The target is Auxin-induced protein 15A from Gossypium.

Target sequence: MSYDDEEGLPLDVPKGHFVVYVGENRSRYIVPISFLSRPEFQSLLHQAEEEFGFDHERGLTIPCEEVVFQSLTSMLR

Starting binder sequence: KKLAKKVKKYAKEQKKKAEKLIKNEEDKKKFLRSFKRFLIVIIIIADQAEEEDEDKNEGELDDEDEDFLKEIIKVIDNFINSFLKKARKK

Predicted structure:
């Protein structure tokens, strides 16, 4: 069920969306790109950059808890 | 590759315009650092969306890529406007 390995599951990401990995389990989430301009989401990205650096070749890893991320994205829509 | 190039071009143009509107030198520095980080993320996302090879038909974006580009443009505009709003309200 939880496949953290590289060949996991990101088969298709709908246009207008991108993938982030959240928390210690690096759970995979697909979010709309409009979230990038939201201040709450920008804070998460800033945090991720400071923690992991600028070079996100394969995706973005966000160091917040999944429950927090789920609540935040639910509020953003 | 075409989507990412268009995004980078638009972002650089908007960066220059916003830079001229920010008079405080400290705010200008903060803007440039924040925008650079933001743009790196945006380019990574644009590159991922373009990885499905466009089949060498004319280098034209299809309708879904155009919609994606419009969304990215809105995201860039919103980032810049949010920063300019903070710089002005003080």
């Amino acid at each position: 069920m939880s496949y953290d390995d590289e060949e996991g599951l990101p088969l298709d990401v709908p246009k207008g969306h991108f993938v982030v990995y959240v928390g210690e389990n690096r759970s995979r989430y697909i979010v709309p790109i409009s979230f990038l301009s939201r201040p709450e989401f920008q804070s998460l990205l800033h945090q991720a950059e400071e923690e992991f650096g600028f070079d996100h070749e394969r995706g973005l890893t966000i160091p917040c808890e999944e429950v927090v991320f789920q609540s935040l994205t639910s509020m953003l829509r | 590759k075409k989507l990412a190039k268009k995004v980078k071009k638009y972002a650089k143009e908007q960066k220059k315009k916003a830079e001229k509107l920010i008079k405080n030198e400290e705010d200008k520095k903060k803007f440039l650092r924040s925008f650079k980080r933001f743009l790196i993320v945006i380019i990574i996302i644009a590159d991922q969306a373009e990885e499905e090879d466009e089949d060498k038909n004319e280098g034209e974006l299809d309708d879904e890529d155009e919609d994606f580009l419009k969304e990215i443009i809105k995201v860039i505009d919103n980032f810049i406007n949010s920063f300019l709003k903070k710089a002005r309200k003080k």

Every structure and every verdict on binding here comes from computation, not from measurement.

How does a mutant carrying E71T/F79Q, both in binder helix 3, compare with the starting binder, the initial parent sequence?

Prediction: It scores about level. Thr71 rests against target Ile33, which Glu71 only grazes, and Gln79 hydrogen-bonds to target Gln42 where Phe79 packs against it. Polar and nonpolar side chains both seem acceptable beside this glutamine.

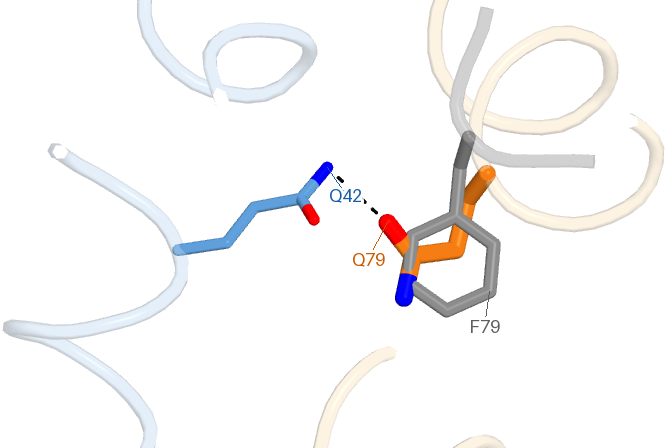
F79Q beside target Gln42, with the old side chain gray, the new one orange and target residues blue. In every panel, a dashed line is a polar contact in that particular model; the text follows the consensus of the predictions, so the two can differ.

What do the helix 3 substitutions E64A/V75I do?

Prediction: Predicted binding is essentially unchanged. Ala64 lies against target Lys15, which Glu64 hardly reaches. Ile75 covers target Ile33 and Leu36 just as valine does, so its extra carbon finds no new partner.

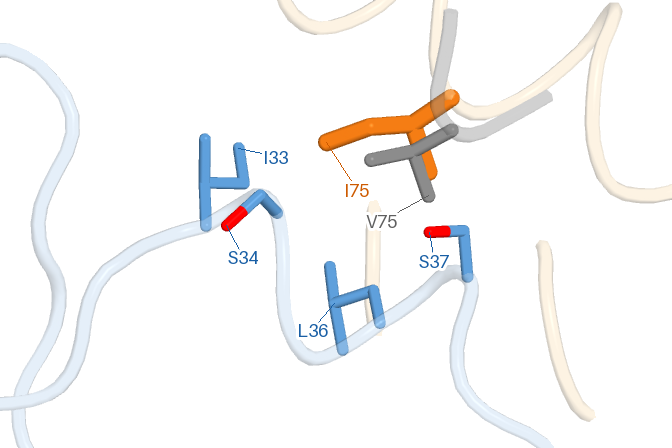
V75I with target Ile33, Ser34, Leu36 and Ser37.

How does E52A/F79L, spanning helices 2 and 3, fare?

Prediction: The pair is predicted to be harmless. Binder Glu52 has no steady partner, and alanine there merely brushes target Pro10. Leu79 nearly loses touch with target Gln42, suggesting that the parent sequence depends little on the ring at 79.

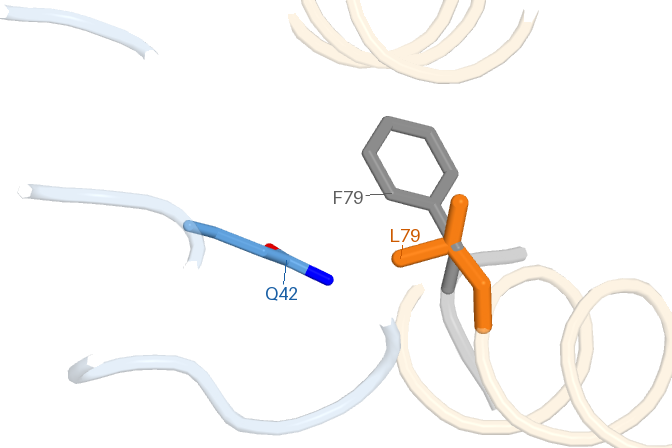
F79L beside target Gln42.

Does E64Q/F79Y change the outlook?

Prediction: The mutant is about as likely to bind, by the model. Neutral Gln64 settles closer against target Lys15 than glutamate does. Tyr79 repeats the packing of phenylalanine on target Gln42, and its hydroxyl adds no hydrogen bond to the target.

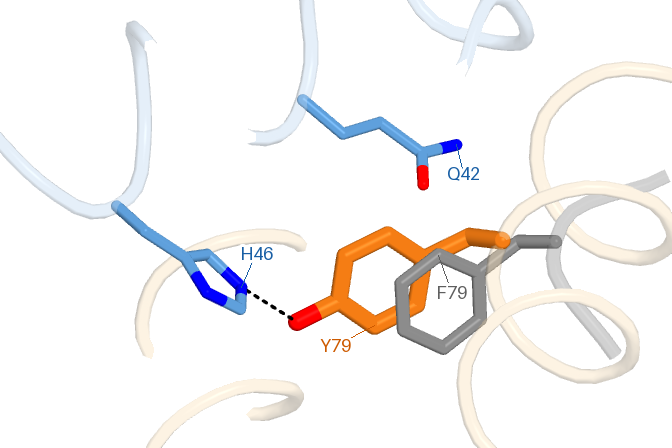
F79Y with target Gln42 and His46.

What follows from E52M in helix 2 together with I72V in helix 3?

Prediction: Predicted binding stays much the same. The flexible, nonpolar Met52 reaches target Val13, while shortening residue 72 removes its faint touch on target Ile33. Binder Phe38 and Ile42 also leave target Leu36, so gains and losses may cancel.

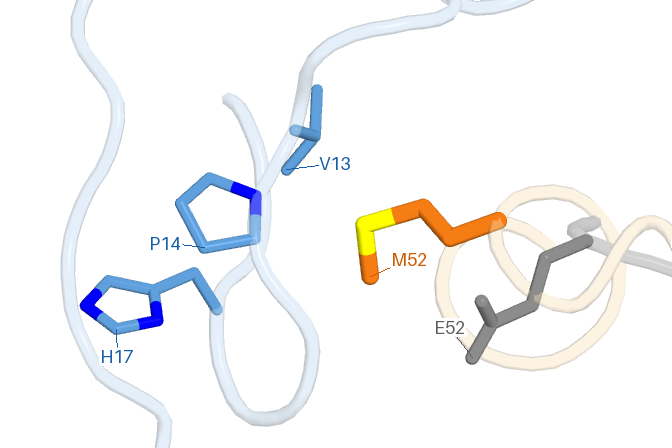
E52M with target Val13, Pro14 and His17, the old binder laid onto the new pose.

How does E66Q/F68L, in helix 3, compare with the parent sequence?

Prediction: The two score alike. Binder residue 66 makes no lasting target contact in either form. Phe68 lies on target Gly16 and Ile33, which the smaller leucine only skims, so full aromatic coverage here appears dispensable.

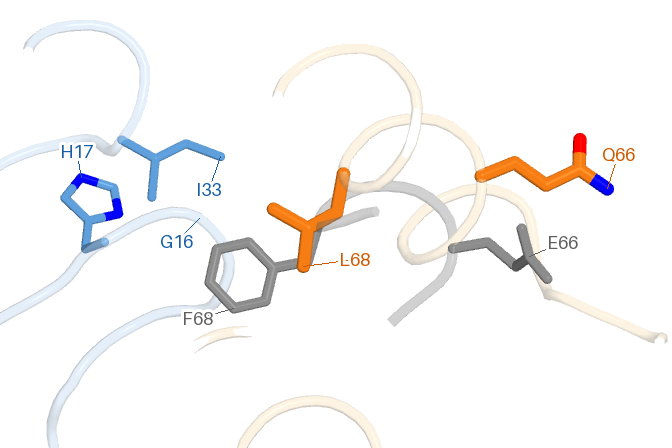
F68L/E66Q with target Gly16, His17 and Ile33.

What does F79W do on its own?

Prediction: It is predicted to be neutral. Despite its larger ring, Trp79 makes less contact with target Gln42 than phenylalanine, and binder Phe38 and Ile42 slip off target Leu36. Extra bulk does not automatically become extra interface.

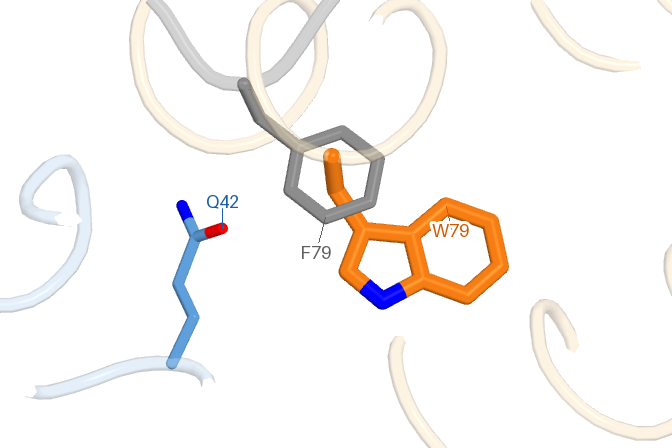
F79W beside target Gln42.

What happens with V75I/F79T?

Prediction: The mutant scores on a par with the parent sequence. Ile75 again keeps valine's contacts with target Ile33 and Leu36, while the short Thr79 no longer reaches target Gln42. Position 79 seems permissive in this background.

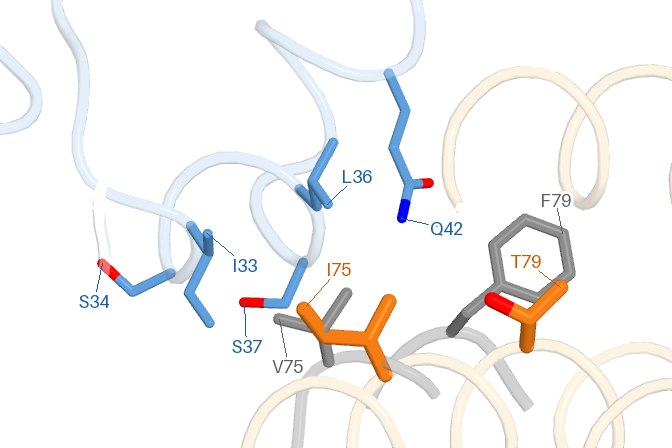
V75I/F79T with target Ile33, Ser34, Leu36, Ser37 and Gln42.

How does the single substitution V75A fare?

Prediction: It is predicted to be harmless. Ala75 gives up target Ile33, keeps Leu36 and picks up Ser37. Alanine, valine and isoleucine are all tolerated, which suggests that this part of helix 3 needs no exact fit.

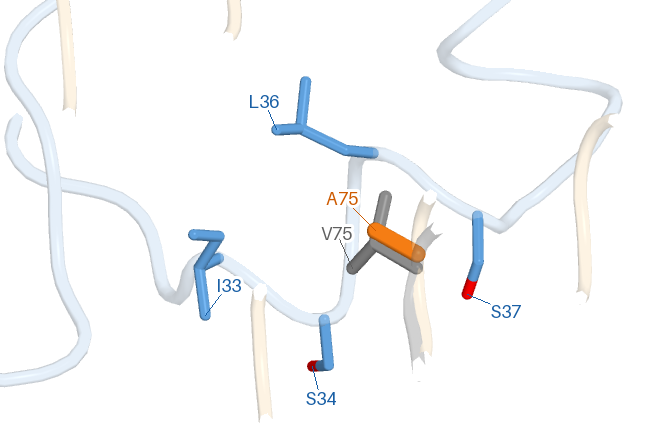
V75A with target Ile33, Ser34, Leu36 and Ser37.

What is the effect of R37G in helix 2?

Prediction: The mutant is about equally likely to bind, by the model. Binder Arg37 forms a salt bridge with target Glu49, hydrogen-bonds to His46 and lies against Phe54, and glycine surrenders nearly all of this. Compensation is possible: binder Val41 gains target Phe54, Ile44 gains target Leu60, and Gln48 hydrogen-bonds to the backbone of target Val19.

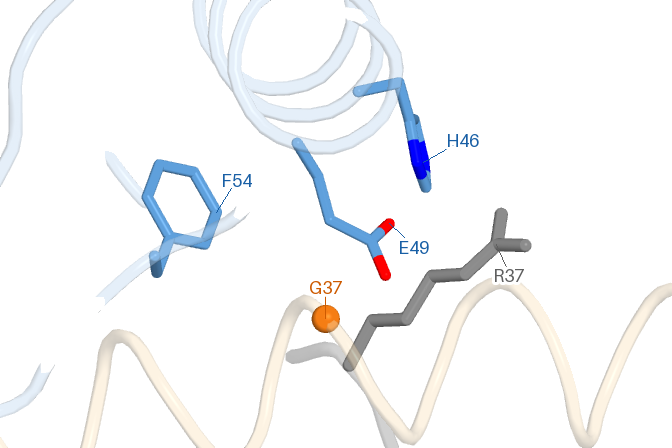
R37G with target His46, Glu49 and Phe54.

What does I45D in helix 2 do when combined with F68L?

Prediction: Predicted binding is weaker, and the model finds no reliable placement for the binder. In the parent sequence, Ile45 sits on target Phe18 and Ile33, and Phe68 on target Gly16 and Ile33. Since F68L is tolerated alongside E66Q, aspartate is the likelier cause: burying a charge against nonpolar side chains costs it favorable interactions with water.

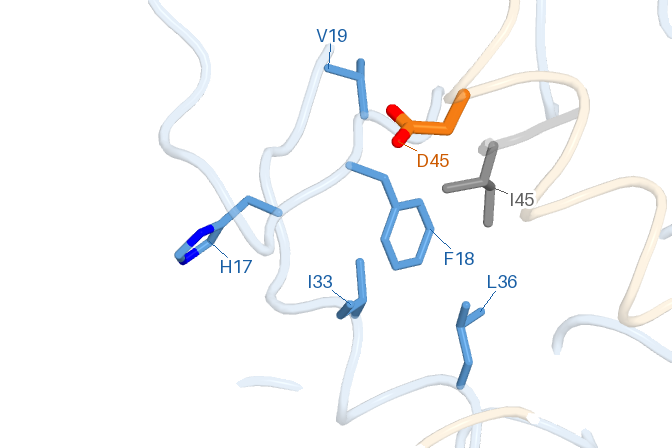
I45D with target His17, Phe18, Val19, Ile33 and Leu36.

How does F38T/L39M, in helix 2, compare?

Prediction: It scores above the parent sequence and takes its place. Phe38 packs against target Leu36, whereas the small, polar Thr38 hydrogen-bonds to target Gln42. Binder residue 39 has no steady target contact before or after. The new bond is a plausible explanation, although neither substitution is tested alone.

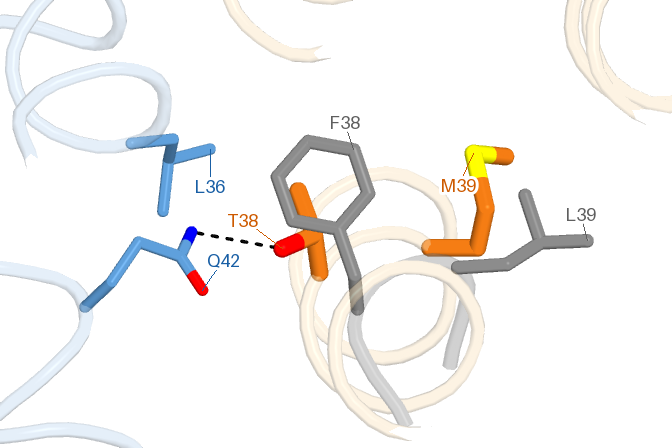
F38T/L39M with target Leu36 and Gln42.

What do the neighboring helix 3 substitutions E71Y/I72K bring?

Prediction: The mutant is far less likely to bind, by the model, and has no dependable bound pose. Binder Glu71 and Ile72 only graze target Ile33 in the parent sequence. A bulky ring might crowd that edge, or lysine might disturb the binder's own nonpolar packing, but the contacts cannot settle the question.

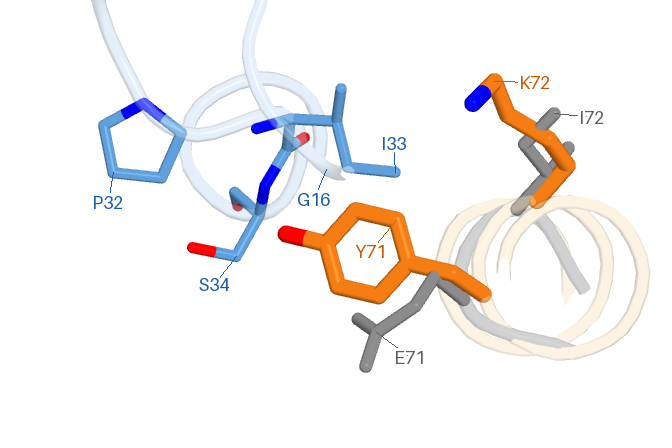
E71Y/I72K with target Gly16, Pro32, Ile33 and Ser34, the mutant laid onto the earlier design's pose.

What is the result of K36Q/I42M in helix 2?

Prediction: The pair is predicted to be harmful. Binder Lys36 lies against target Phe54, a contact the shorter glutamine loses. Met42 still meets target Leu36, as isoleucine does. Either the lost contact or methionine's different shape and greater flexibility could be responsible.

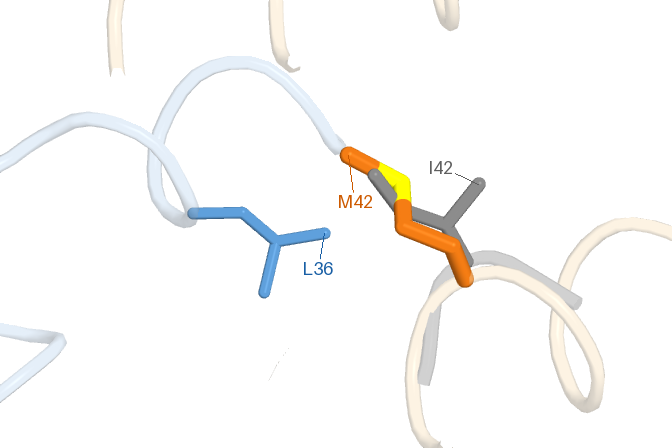
I42M beside target Leu36.

Does A11G, in helix 1, matter?

Prediction: Predicted binding hardly moves. Neither residue has a steady target contact, although binder Val41 loses its packing on target Phe18. Glycine generally destabilizes helices, but no penalty shows at this position away from the interface.

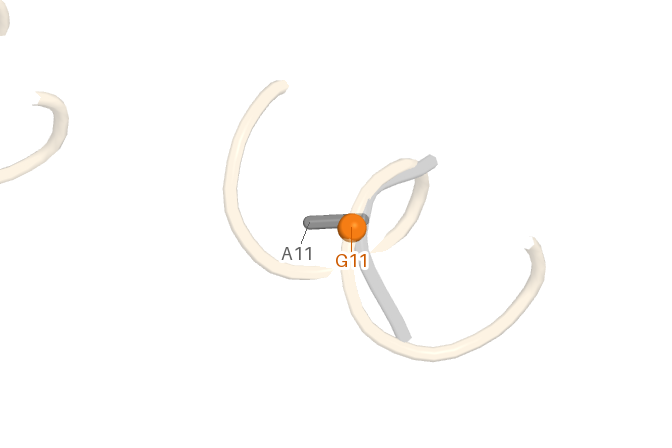
A11G, with no target residue close enough to be drawn.

How does R33K/F79K, across helices 2 and 3, fare?

Prediction: It scores below the parent sequence. Binder Arg33 lightly touches target Glu49, and Phe79 rests on target Ser37 and Gln42, but neither lysine holds a target contact. The binder shifts, and its Thr38 loses the hydrogen bond to target Gln42. Several uncharged replacements at 79 are tolerated in the starting binder, so charge may be the difficulty, though R33K or the changed background could also matter.

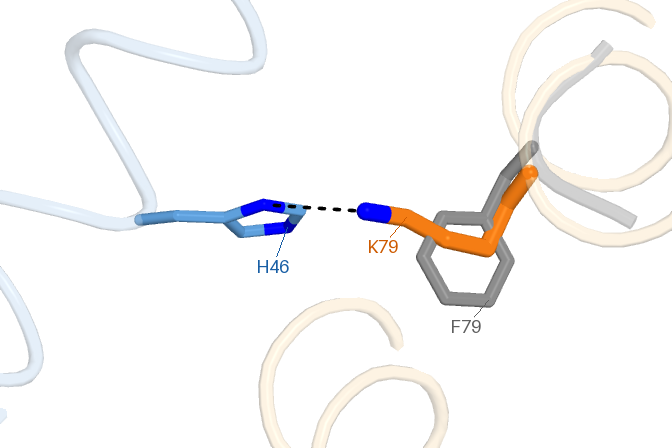
F79K with target His46, the old binder laid onto the new pose.

What happens with I42L in helix 2 and S82N in helix 3?

Prediction: Predicted binding is stronger, and this mutant becomes the parent sequence. Leu42, branched farther from the backbone than isoleucine, reaches target Ile33 as well as Leu36. Where Ser82 has no stable partner, Asn82 hydrogen-bonds to the backbone of target Ser37 and lies against Pro39. Binder Arg37 also trades its hydrogen bond to target His46 for bonds to Gln42, and Glu64 gains a salt bridge with target Lys15. Either substitution, or both, may supply the gain.

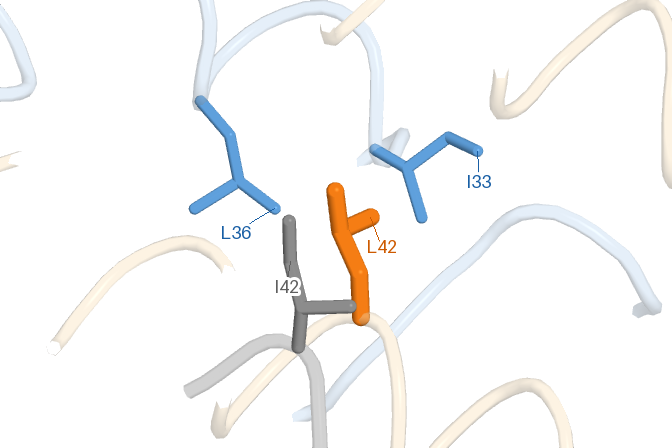
I42L with target Ile33 and Leu36.

What does I45V do by itself?

Prediction: It is predicted to be helpful, and is carried into the parent sequence. Binder Val45 keeps target Ile33 but lets go of Phe18, and Val75 loses target Leu36. These losses do not explain the improvement. Perhaps a smaller side chain that remains nonpolar, unlike aspartate, lets helix 2 seat more comfortably.

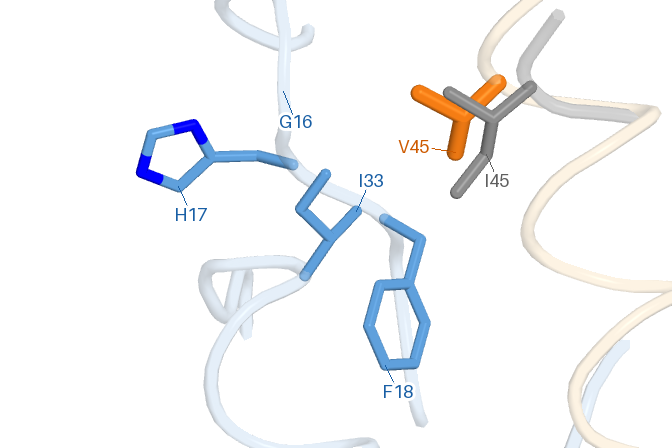
I45V with target Gly16, His17, Phe18 and Ile33.

How does L42P/I72L compare with the parent sequence?

Prediction: Predicted binding is much weaker. Pro42 loses leucine's hold on target Ile33 and Leu36, although Leu72 packs on Ile33 more closely than isoleucine does. The binder shifts, and its Arg33 loses a salt bridge with target Glu49. Proline lacks the backbone hydrogen a helix needs, so distortion of helix 2 is the likely cause, though it is not tested separately.

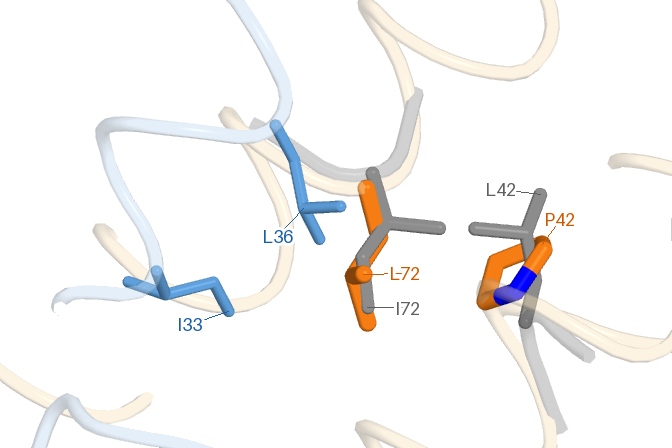
L42P/I72L with target Ile33 and Leu36, the old binder laid onto the new pose.

The best design overall carries F38T/L39M/I42L/I45V/S82N. It scores far above the starting binder, and its modelled interface is confident.

Final binder sequence: KKLAKKVKKYAKEQKKKAEKLIKNEEDKKKFLRSFKRTMIVLIIVADQAEEEDEDKNEGELDDEDEDFLKEIIKVIDNFINNFLKKARKK

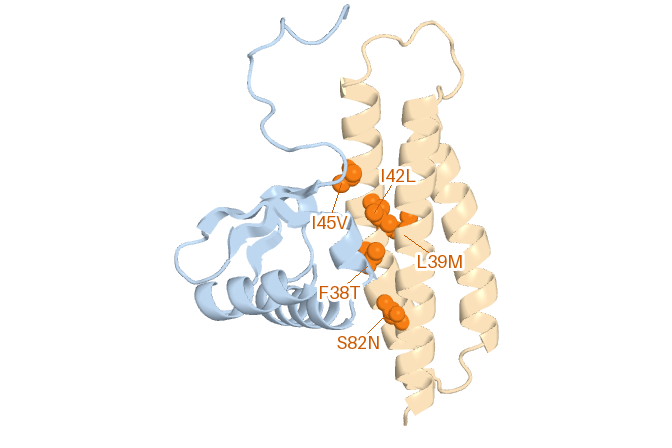
The final complex, with the target pale blue, the binder pale orange and side chains that differ from the start as orange spheres.

The predictions favor a binder whose helix 2 covers the target's nonpolar patch of Phe18, Ile33 and Leu36 with modest aliphatic side chains: Val41, Leu42 and Val45. Valine at 45 is the only improvement traced to a single substitution. Alongside, binder Ile40 meets target Phe54, and both Ile40 and Ile44 meet target His56. From helix 3, Phe68 covers target Lys15 and Gly16, while Glu71 and Val75 flank target Ile33.

Around this patch, the favored designs offer compact hydrogen-bonding side chains: Thr38 for target Gln42 and Asn82 for the backbone of target Ser37. Binder Arg33 pairs with target Glu49 and Glu50, and Arg37 with target Glu49 and Gln42, although Arg37 is dispensable in the starting binder. Positions 75 and 79 accept varied uncharged side chains in that same background, with no predicted reward for bulk.

The predictions argue most clearly against a charge at binder position 45 and proline at 42, though both are inferred from double mutants. They also disfavor the combinations E71Y/I72K, K36Q/I42M and R33K/F79K.